The target is RelE, the toxin of a bacterial toxin-antitoxin addiction module. The site on it is a beta strand near the N terminus, together with the helices beside it and part of a neighbouring strand. The binder is a nanobody, numbered sequentially along its chain rather than by an antibody scheme.

Target sequence: MRYSVVFTVAAAEDFRQLDGSLKEPVSKQLRKLETAPRLGEHLGNRAGLDLTGYYKLYVAKKSIRIVYRIIDHEILVEVVAIGRREDLTIYQEALKRLKHKNR

Starting nanobody: QVQLQESGGGLVQAGGSLRLSCTTSGFTFSTNFMSWFRQAPGEEREFVGAINLLGGKTDYADSVKGRFTISRDNAKNTFYLQMNSLKTEDTAVYYCAKSRFGAYGGIEDLVDYWGQGTQVTVSS

Computed backbone of the complex, before any changes:
């Protein structure tokens, strides 16, 4: 079964802002999610943030983190955020982005 | 290998219609996102519209919404743009694009391959 990988508007902007040398490595990792959507680490509850159903995946020697979710009934992986590993706010940002998308 | 070939462009009077085709080969059509972009002389290339893989969902730039319709024929590996109620501001080279990943609102940086483009000229 092959999942489609789709970027939210904000995640697509994160991708656009990546240094050009990082775009192919990020894309290569995302292609793995098409056949192995659970390759990333499931996040769960983190410091009062409910990230159940969200996953993280590292890229480029763990310098870049991708946050995504899986929507099984649509056979879909939705990329929510891409950021530097040291960005400690990425999970709060990911949750904020999805609330705005729904509005 | 991967090939995208646009056709159907030409000269048309304002208010008229054109249908563009994009024939494809060298990849699995049904598992790839397809989109149309356009570029007028001296301007940046802009998103026109896209169709996703699931549910037949389409997304259009505001400037073409209600006038343009995107469709795909998986049996023919062909992607279409029906353009109605054409305006002079629609004059541009139209490009078919394929991407591995989808993006709401279309992002040029996600495009893997571009066609060569087909000229559409709308005269008043």
């Amino acid at each position: 079964m092959r999942y489609s990988v789709v970027f939210t508007v904000a995640a697509a902007e994160d991708f656009r802002q990546l240094d050009g040398s990082l775009k192919e490595p990020v894309s290569k990792q995302l292609r793995k999610l098409e056949t192995a959507p659970r390759l990333g680490e499931h996040l769960g509850n983190r410091a009062g943030l409910d990230l159940t159903g969200y996953y993280k995946l590292y890229v480029a020697k763990k310098s870049i983190r991708i946050v995504y979710r899986i929507i099984d009934h649509e056979i879909l992986v939705e990329v929510v955020a891409i950021g530097r590993r040291e960005d400690l706010t990425i999970y709060q940002e990911a949750l904020k982005r999805l609330k705005h998308k729904n509005r | 290998q991967v090939q995208l070939q646009e056709s159907g462009g030409g000269l048309v009077q304002a208010g008229g219609s054109l249908r563009l085709s994009c024939t494809t080969s060298g990849f699995t059509f049904s598992t790839n996102f397809m989109s149309w972009f356009r570029q007028a002389p001296g301007e940046e290339r802009e998103f026109v519209g896209a169709i996703n893989l699931l549910g037949g969902k389409t997304d259009y730039a505001d400037s073409v919404k209600g006038r343009f319709t995107i469709s795909r024929d998986n049996a023919k590996n062909t992607f279409y743009l029906q353009m109605n109620s054409l305006k002079t501001e629609d004059t541009a080279v139209y490009y078919c694009a394929k991407s591995r990943f989808g993006a709401y609102g279309g992002i040029e940086d996600l495009v893997d391959y571009w066609g060569q483009g087909t000229q559409v000229t709308v005269s008043s």

Every effect here is judged from a predicted interface, so structures and outcomes alike are computed, not measured.

The first round makes the replacement I107V in CDR3, where Ile107 rests against the target's Ala12. The predicted effect on binding is neutral, and the starting design stays. Valine still reaches Ala12, so the extra methyl of isoleucine seems to add little.

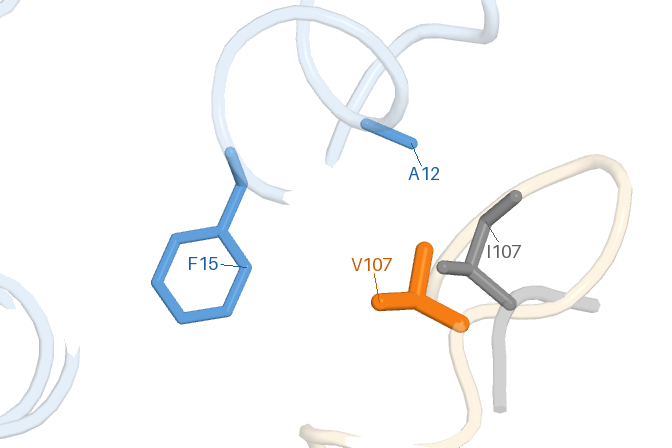
I107V beside Ala12 and Phe15, with the old side chain gray, the new one orange and target residues blue. Here and below, any dashes link polar atoms that lie close in one sampled model; the description keeps to bonds found in a majority of the models.

Next come L54R in CDR2 and F101E in CDR3. Leu54 only grazes the target's Glu74, while Phe101 sits among its Val5, Phe7, Ser27, Leu30 and Arg31. The prediction is sharply reduced binding, and the pair is dropped. The nanobody no longer settles into a reliable pose. I suspect the cost of burying a carboxylate in a largely nonpolar pocket, though the arginine may contribute.

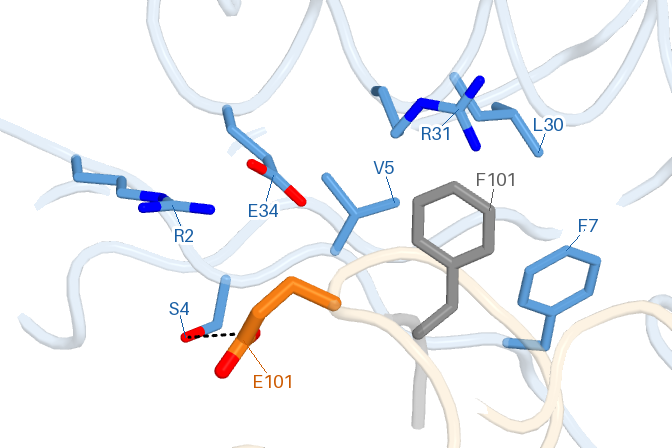
F101E among target residues including Val5, Phe7, Leu30 and Arg31.

L54N changes that same leucine near the target's Glu74, this time alone. The modelled interface becomes neither stronger nor weaker, so leucine stays. Asparagine finds no lasting contact, which suggests that the glancing touch is worth little.

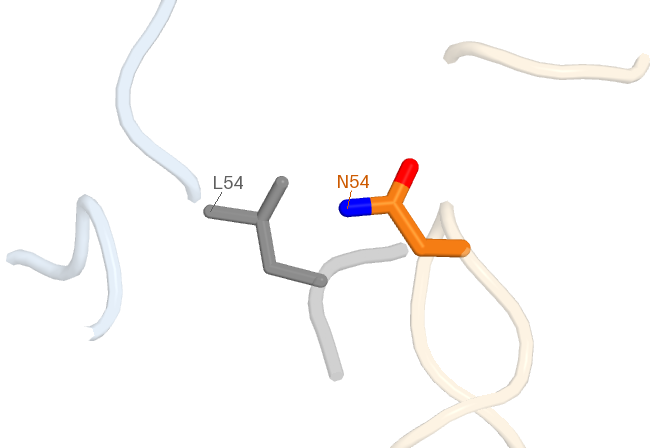
L54N, with the old binder laid onto the new pose and no target residue near enough to draw.

The next round pairs A103W and D109L in CDR3. Ala103 brushes the target's Val6, Phe7 and Ala12; Asp109 lies against its Phe15 and forms a salt bridge with its Lys23. This variant is predicted to be a weaker binder than the best design so far and is set aside. Trp103 meets target Phe7, Leu109 shifts to target Ala12 and Arg16, and the binder's Tyr104 comes off Val6. Either crowding beside the strand or the missing salt bridge could be responsible.

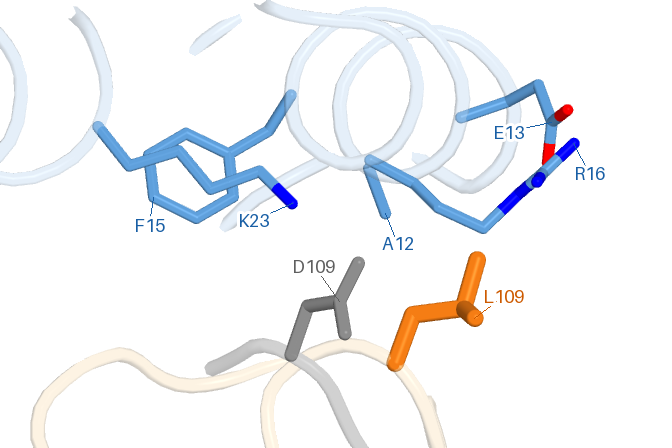
D109L with the target's Ala12, Phe15, Arg16 and Lys23.

G102V and Y104V alter the stretch of CDR3 that runs along the target's strand. Gly102 makes backbone hydrogen bonds with target Val5 and Phe7, while Tyr104 bonds to the backbone of that Phe7 and covers Val6 and Thr8. The computed effect on binding is strongly negative, and neither is kept. No dependable pose emerges. A branched side chain in place of glycine may obstruct the backbone pairing, but the tyrosine ring goes at the same time.

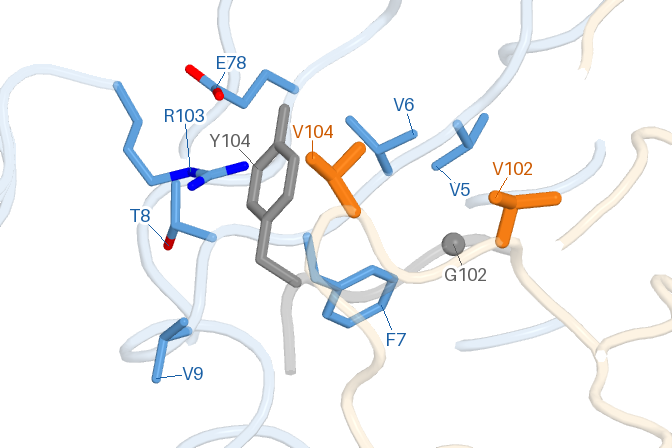
G102V and Y104V beside the target's Val5 through Val9 and Glu78.

I107F returns to the isoleucine resting on the target's Ala12. The prediction is enhanced binding, making this the best design so far. Phe107 spans target Ala12 and Arg16, and the binder's Tyr104 now touches and hydrogen bonds to target Glu78. Meanwhile, the salt bridge to Lys23 goes, and the binder's Arg100 stops leaning on target Glu34. The gain may owe as much to this resettling of the loop as to the ring itself.

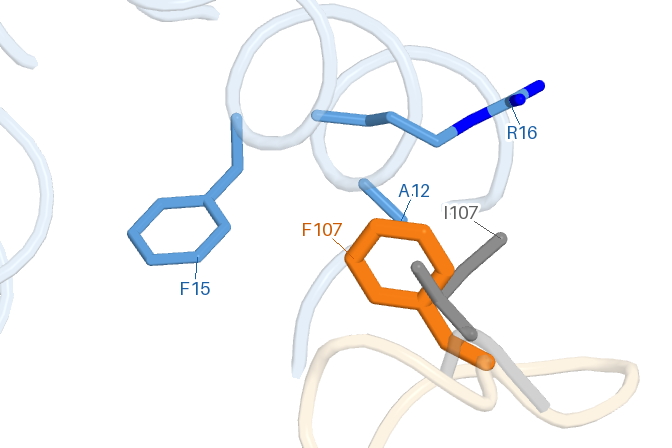
I107F with the target's Ala12, Phe15 and Arg16.

On that background come F33L in CDR1 and L110T in CDR3. Phe33 lies over the target's Ser4 and Val6, and Leu110 against its Phe7 and Phe15. The interface is expected to become much weaker, so both are discarded. The binder cannot be placed with confidence. A small polar threonine probably covers two aromatic rings poorly, although losing the CDR1 ring could matter too.

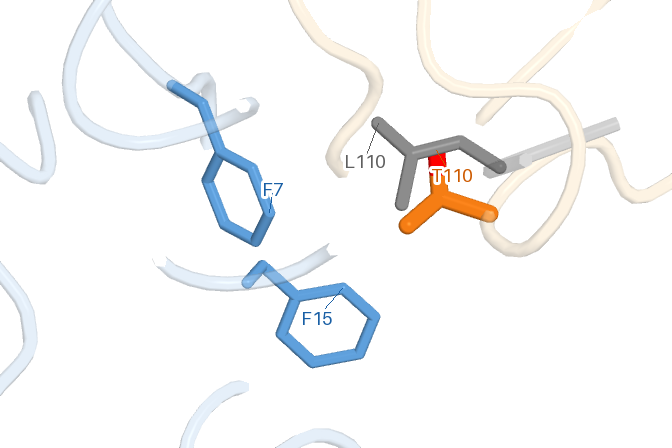
L110T with the target's Phe7 and Phe15.

F101K and G102W replace the phenylalanine in the pocket around target Val5, Phe7 and Leu30, and the glycine paired with the strand. Carrying them, the nanobody is predicted to bind far more weakly than the best design so far, which stands. There is no trustworthy pose to inspect. Charge in a greasy pocket and bulk between closely paired backbones are both plausible causes.

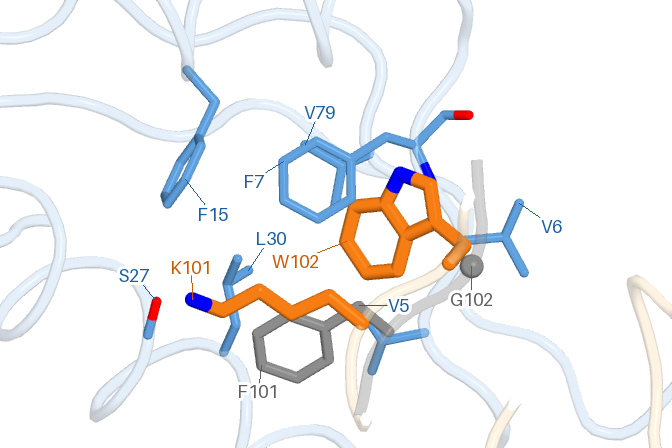
F101K and G102W laid onto the earlier design's pose, near target Val5, Val6, Phe7 and Leu30.

Then come D109W and L110Y. Asp109 now leans on the target's Arg16, and Leu110 still covers its Phe7 and Phe15. The predicted effect on binding is negative, and the pair is left behind. Trp109 touches target Ala12, Phe15 and Arg16, and Tyr110 adds Ala12 to the leucine's partners, while the binder's Phe107 moves from Arg16 to Val9. The large rings may be competing for the same helical surface.

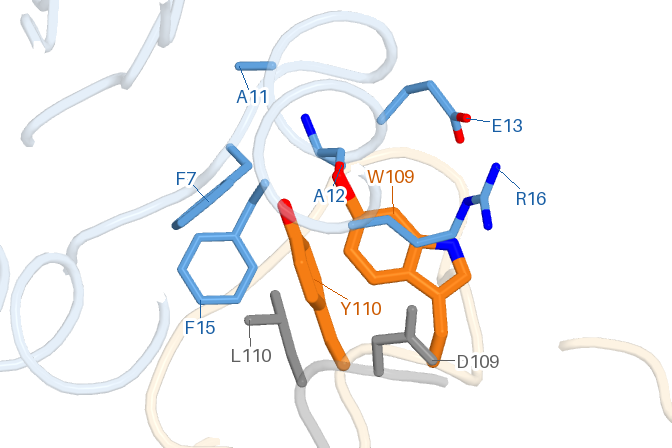
D109W and L110Y with target residues including Phe7, Ala12, Phe15 and Arg16.

F107N puts a small amide in place of the ring lying across target Ala12 and Arg16. The prediction is essentially unchanged binding, and Phe107 stays. Asn107 keeps only Ala12, so neither an aromatic ring nor the Arg16 contact appears essential here.

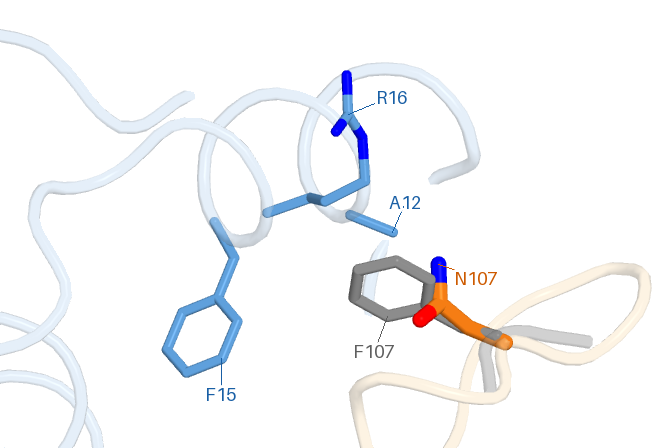
F107N with the target's Ala12, Phe15 and Arg16.

L54I reshapes the CDR2 leucine, which in this design touches the target's Ile75. The modelled interface comes out about as strong as before, and leucine is retained. Ile54 moves to target Ser4 as the binder's Leu53 leaves it, apparently an even trade.

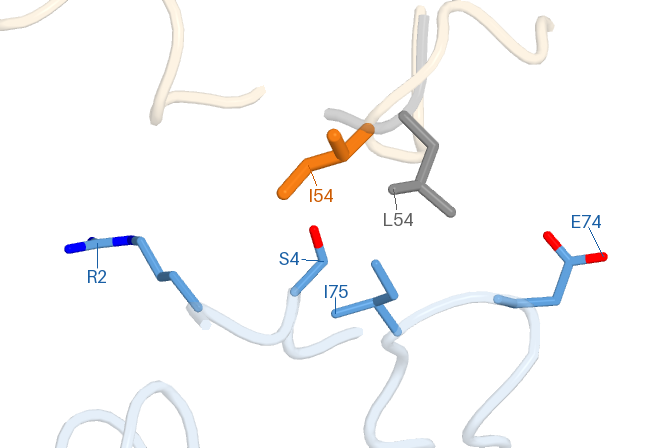
L54I with the target's Arg2, Ser4, Glu74 and Ile75.

The next round combines A103I and F107V. Ala103 skims target Val6, Phe7 and Ala12, and Phe107 covers target Ala12 and Arg16. The result is expected to be a weaker binder than the best design so far and is not kept. Val107 retains both partners, but Ile103 finds no steady one. The binder's Tyr104 loses its hydrogen bonds to target Phe7 and Glu78, although the Lys23 salt bridge returns. Since valine was tolerated at 107 earlier, I lean toward bulk at 103 disturbing the loop.

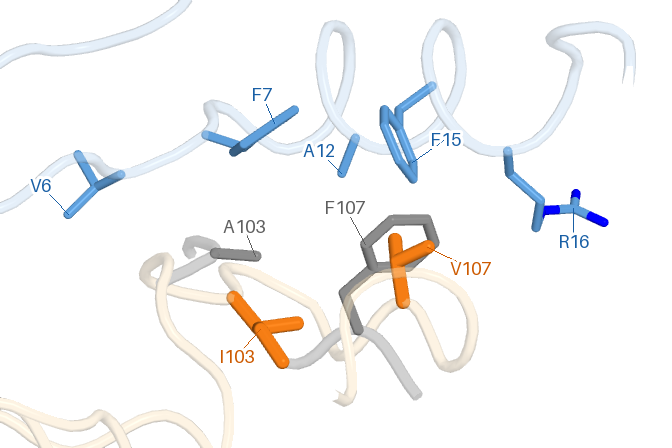
A103I and F107V with the target's Val6, Phe7, Ala12, Phe15 and Arg16.

F107L and L110F swap the ring on target Ala12 and Arg16 with the leucine on target Phe7 and Phe15. The computed effect on binding is positive, and both carry forward. Each position keeps its partners, and Leu107 adds Phe15. The binder's Asn52 now hydrogen bonds to target Ser4, where Leu54 takes over from Leu53; its Phe33 slides from Val6 to Val5, and its Thr31 leaves Arg2. Aromatic packing by Phe110 is an attractive explanation, but this round does not separate the replacements.

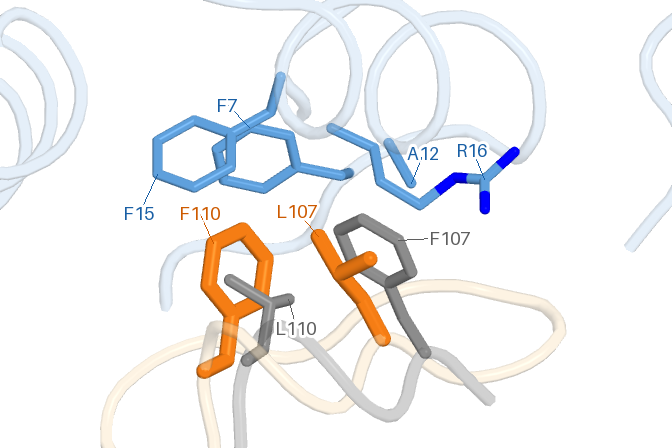
F107L and L110F with the target's Phe7, Ala12, Phe15 and Arg16.

F33S and L107N follow. Phe33 now lies on target Ser4 and Val5, and Leu107 on target Ala12, Phe15 and Arg16. The prediction is greatly reduced binding, and the pair is rejected. No convincing pose remains. Asparagine was tolerated at 107 in an earlier background, so suspicion falls mainly on serine being too small to cover the strand.

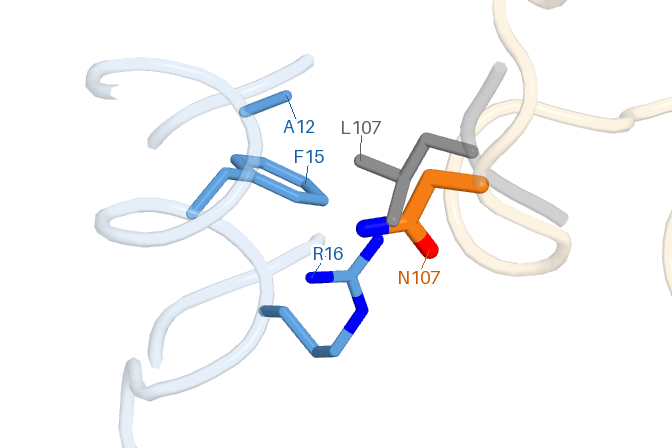
L107N with the target's Ala12, Phe15 and Arg16.

A103W and G105K enlarge two small CDR3 residues. Ala103 lightly touches target Val6, Phe7 and Ala12, and Gly105 has no regular partner. The predicted interface becomes much weaker, and neither is adopted. Trp103 only grazes target Phe7, Lys105 holds nothing steadily, and the binder's Asn52 and Leu54 lose Ser4. The local contacts hardly explain so large a drop; the loop may need small residues here to keep its shape.

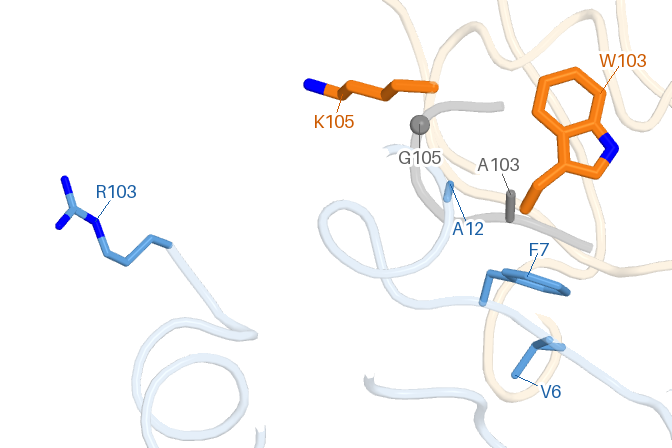
A103W and G105K with the target's Val6, Phe7, Ala12 and Arg103.

Next are G55N and L107F. Gly55 in CDR2 makes no consistent contact, while Leu107 touches target Ala12, Phe15 and Arg16. Carrying both, the nanobody is predicted to bind more strongly and becomes the best design so far. Asn55 hydrogen bonds to the backbone of target Glu74, and Phe107 covers Ala12 and Arg16. The binder's Tyr104 regains Thr8 and Glu78, while its Asp109 gives up Phe15 and Lys23. The added hydrogen bonds plausibly help, though neither replacement can take sole credit.

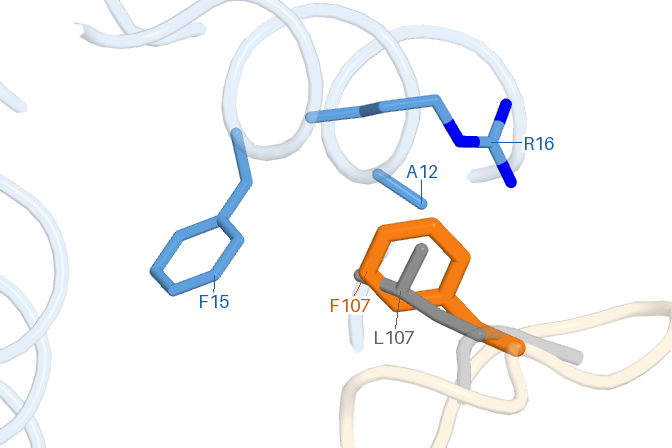
L107F with the target's Ala12, Phe15 and Arg16.

R100F and Y104P come next, both in CDR3. Arg100 forms a salt bridge with target Glu34 but lies against the like-charged Arg31. Tyr104 covers target Val6, Thr8 and Glu78, with hydrogen bonds to Glu78 and the Phe7 backbone. The predicted effect on binding is neutral, so the design is unchanged. Phe100 sits against target Val5, Arg31 and Glu34, while Pro104 touches only Val9. The binder's Ser30 bonds to Glu34 and its Asp112 pairs with Arg31, but its Phe33 shifts to Val6 and its Asn55 lets go. Relief of charge repulsion may offset what the tyrosine provided.

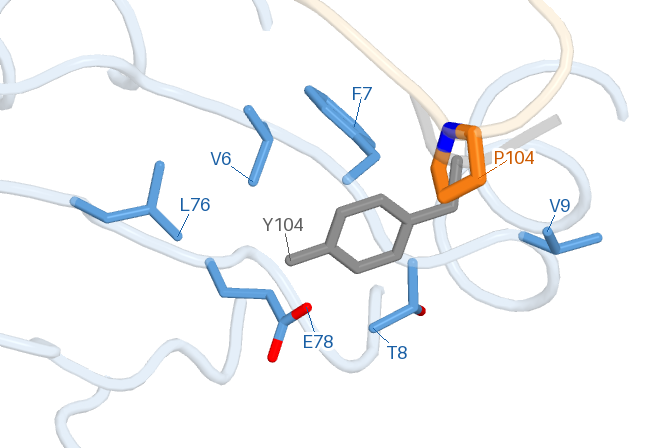
Y104P with target residues including Val6, Phe7, Thr8, Val9 and Glu78.

F101N and F110Y change the ring in the pocket around target Val5, Phe7 and Leu30, and the ring against target Phe7 and Phe15. The prediction is severely reduced binding, and both are dropped. The pose becomes uncertain. A short polar amide probably cannot fill the pocket, in keeping with the other replacements at 101, though tyrosine at 110 also appeared in an earlier losing pair.

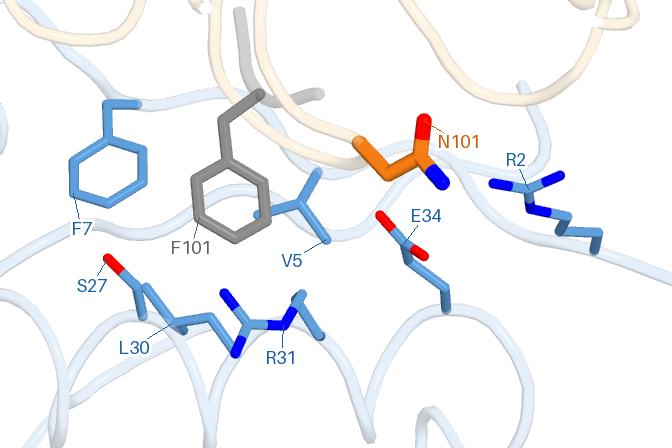
F101N laid onto the earlier design's pose, near target Val5, Phe7, Ser27, Leu30 and Arg31.

The best design overall carries G55N, I107F and L110F. It is predicted to bind far better than the starting nanobody, with a confidently modelled interface.

Final sequence: QVQLQESGGGLVQAGGSLRLSCTTSGFTFSTNFMSWFRQAPGEEREFVGAINLLNGKTDYADSVKGRFTISRDNAKNTFYLQMNSLKTEDTAVYYCAKSRFGAYGGFEDFVDYWGQGTQVTVSS

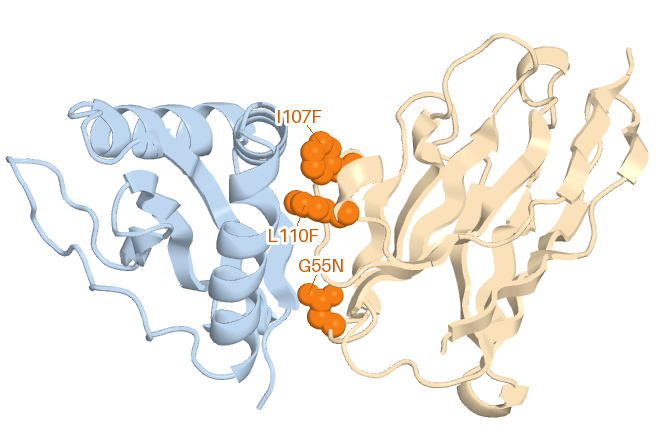
The whole final complex, with the target pale blue, the binder pale orange and the side chains changed by G55N, I107F and L110F as orange spheres.

What the predictions favor against RelE is a CDR3 that pairs its backbone with the target's strand at Val5 and Phe7, flanked by nonpolar side chains. On the binder, that means glycine at 102, phenylalanine at 101 for the pocket between strand and helix, a ring at 33 over the strand, and a hydrophobic residue at 110, phenylalanine in the best design, against target Phe7 and Phe15. These preferences all come from paired replacements, so each is an inference. Binder position 107 does better with phenylalanine than isoleucine but accepts asparagine, and 54 is forgiving. Hydrogen bonds from Asn55 and Tyr104 to target Glu74 and Glu78 accompany predicted gains, although the tyrosine can be traded away together with Arg100, and the salt bridge to target Lys23 looks dispensable. The predictions argue against charged or polar residues at 101, hydroxyl-bearing ones at 110, smaller ones at 33, and added bulk at 102 or 103.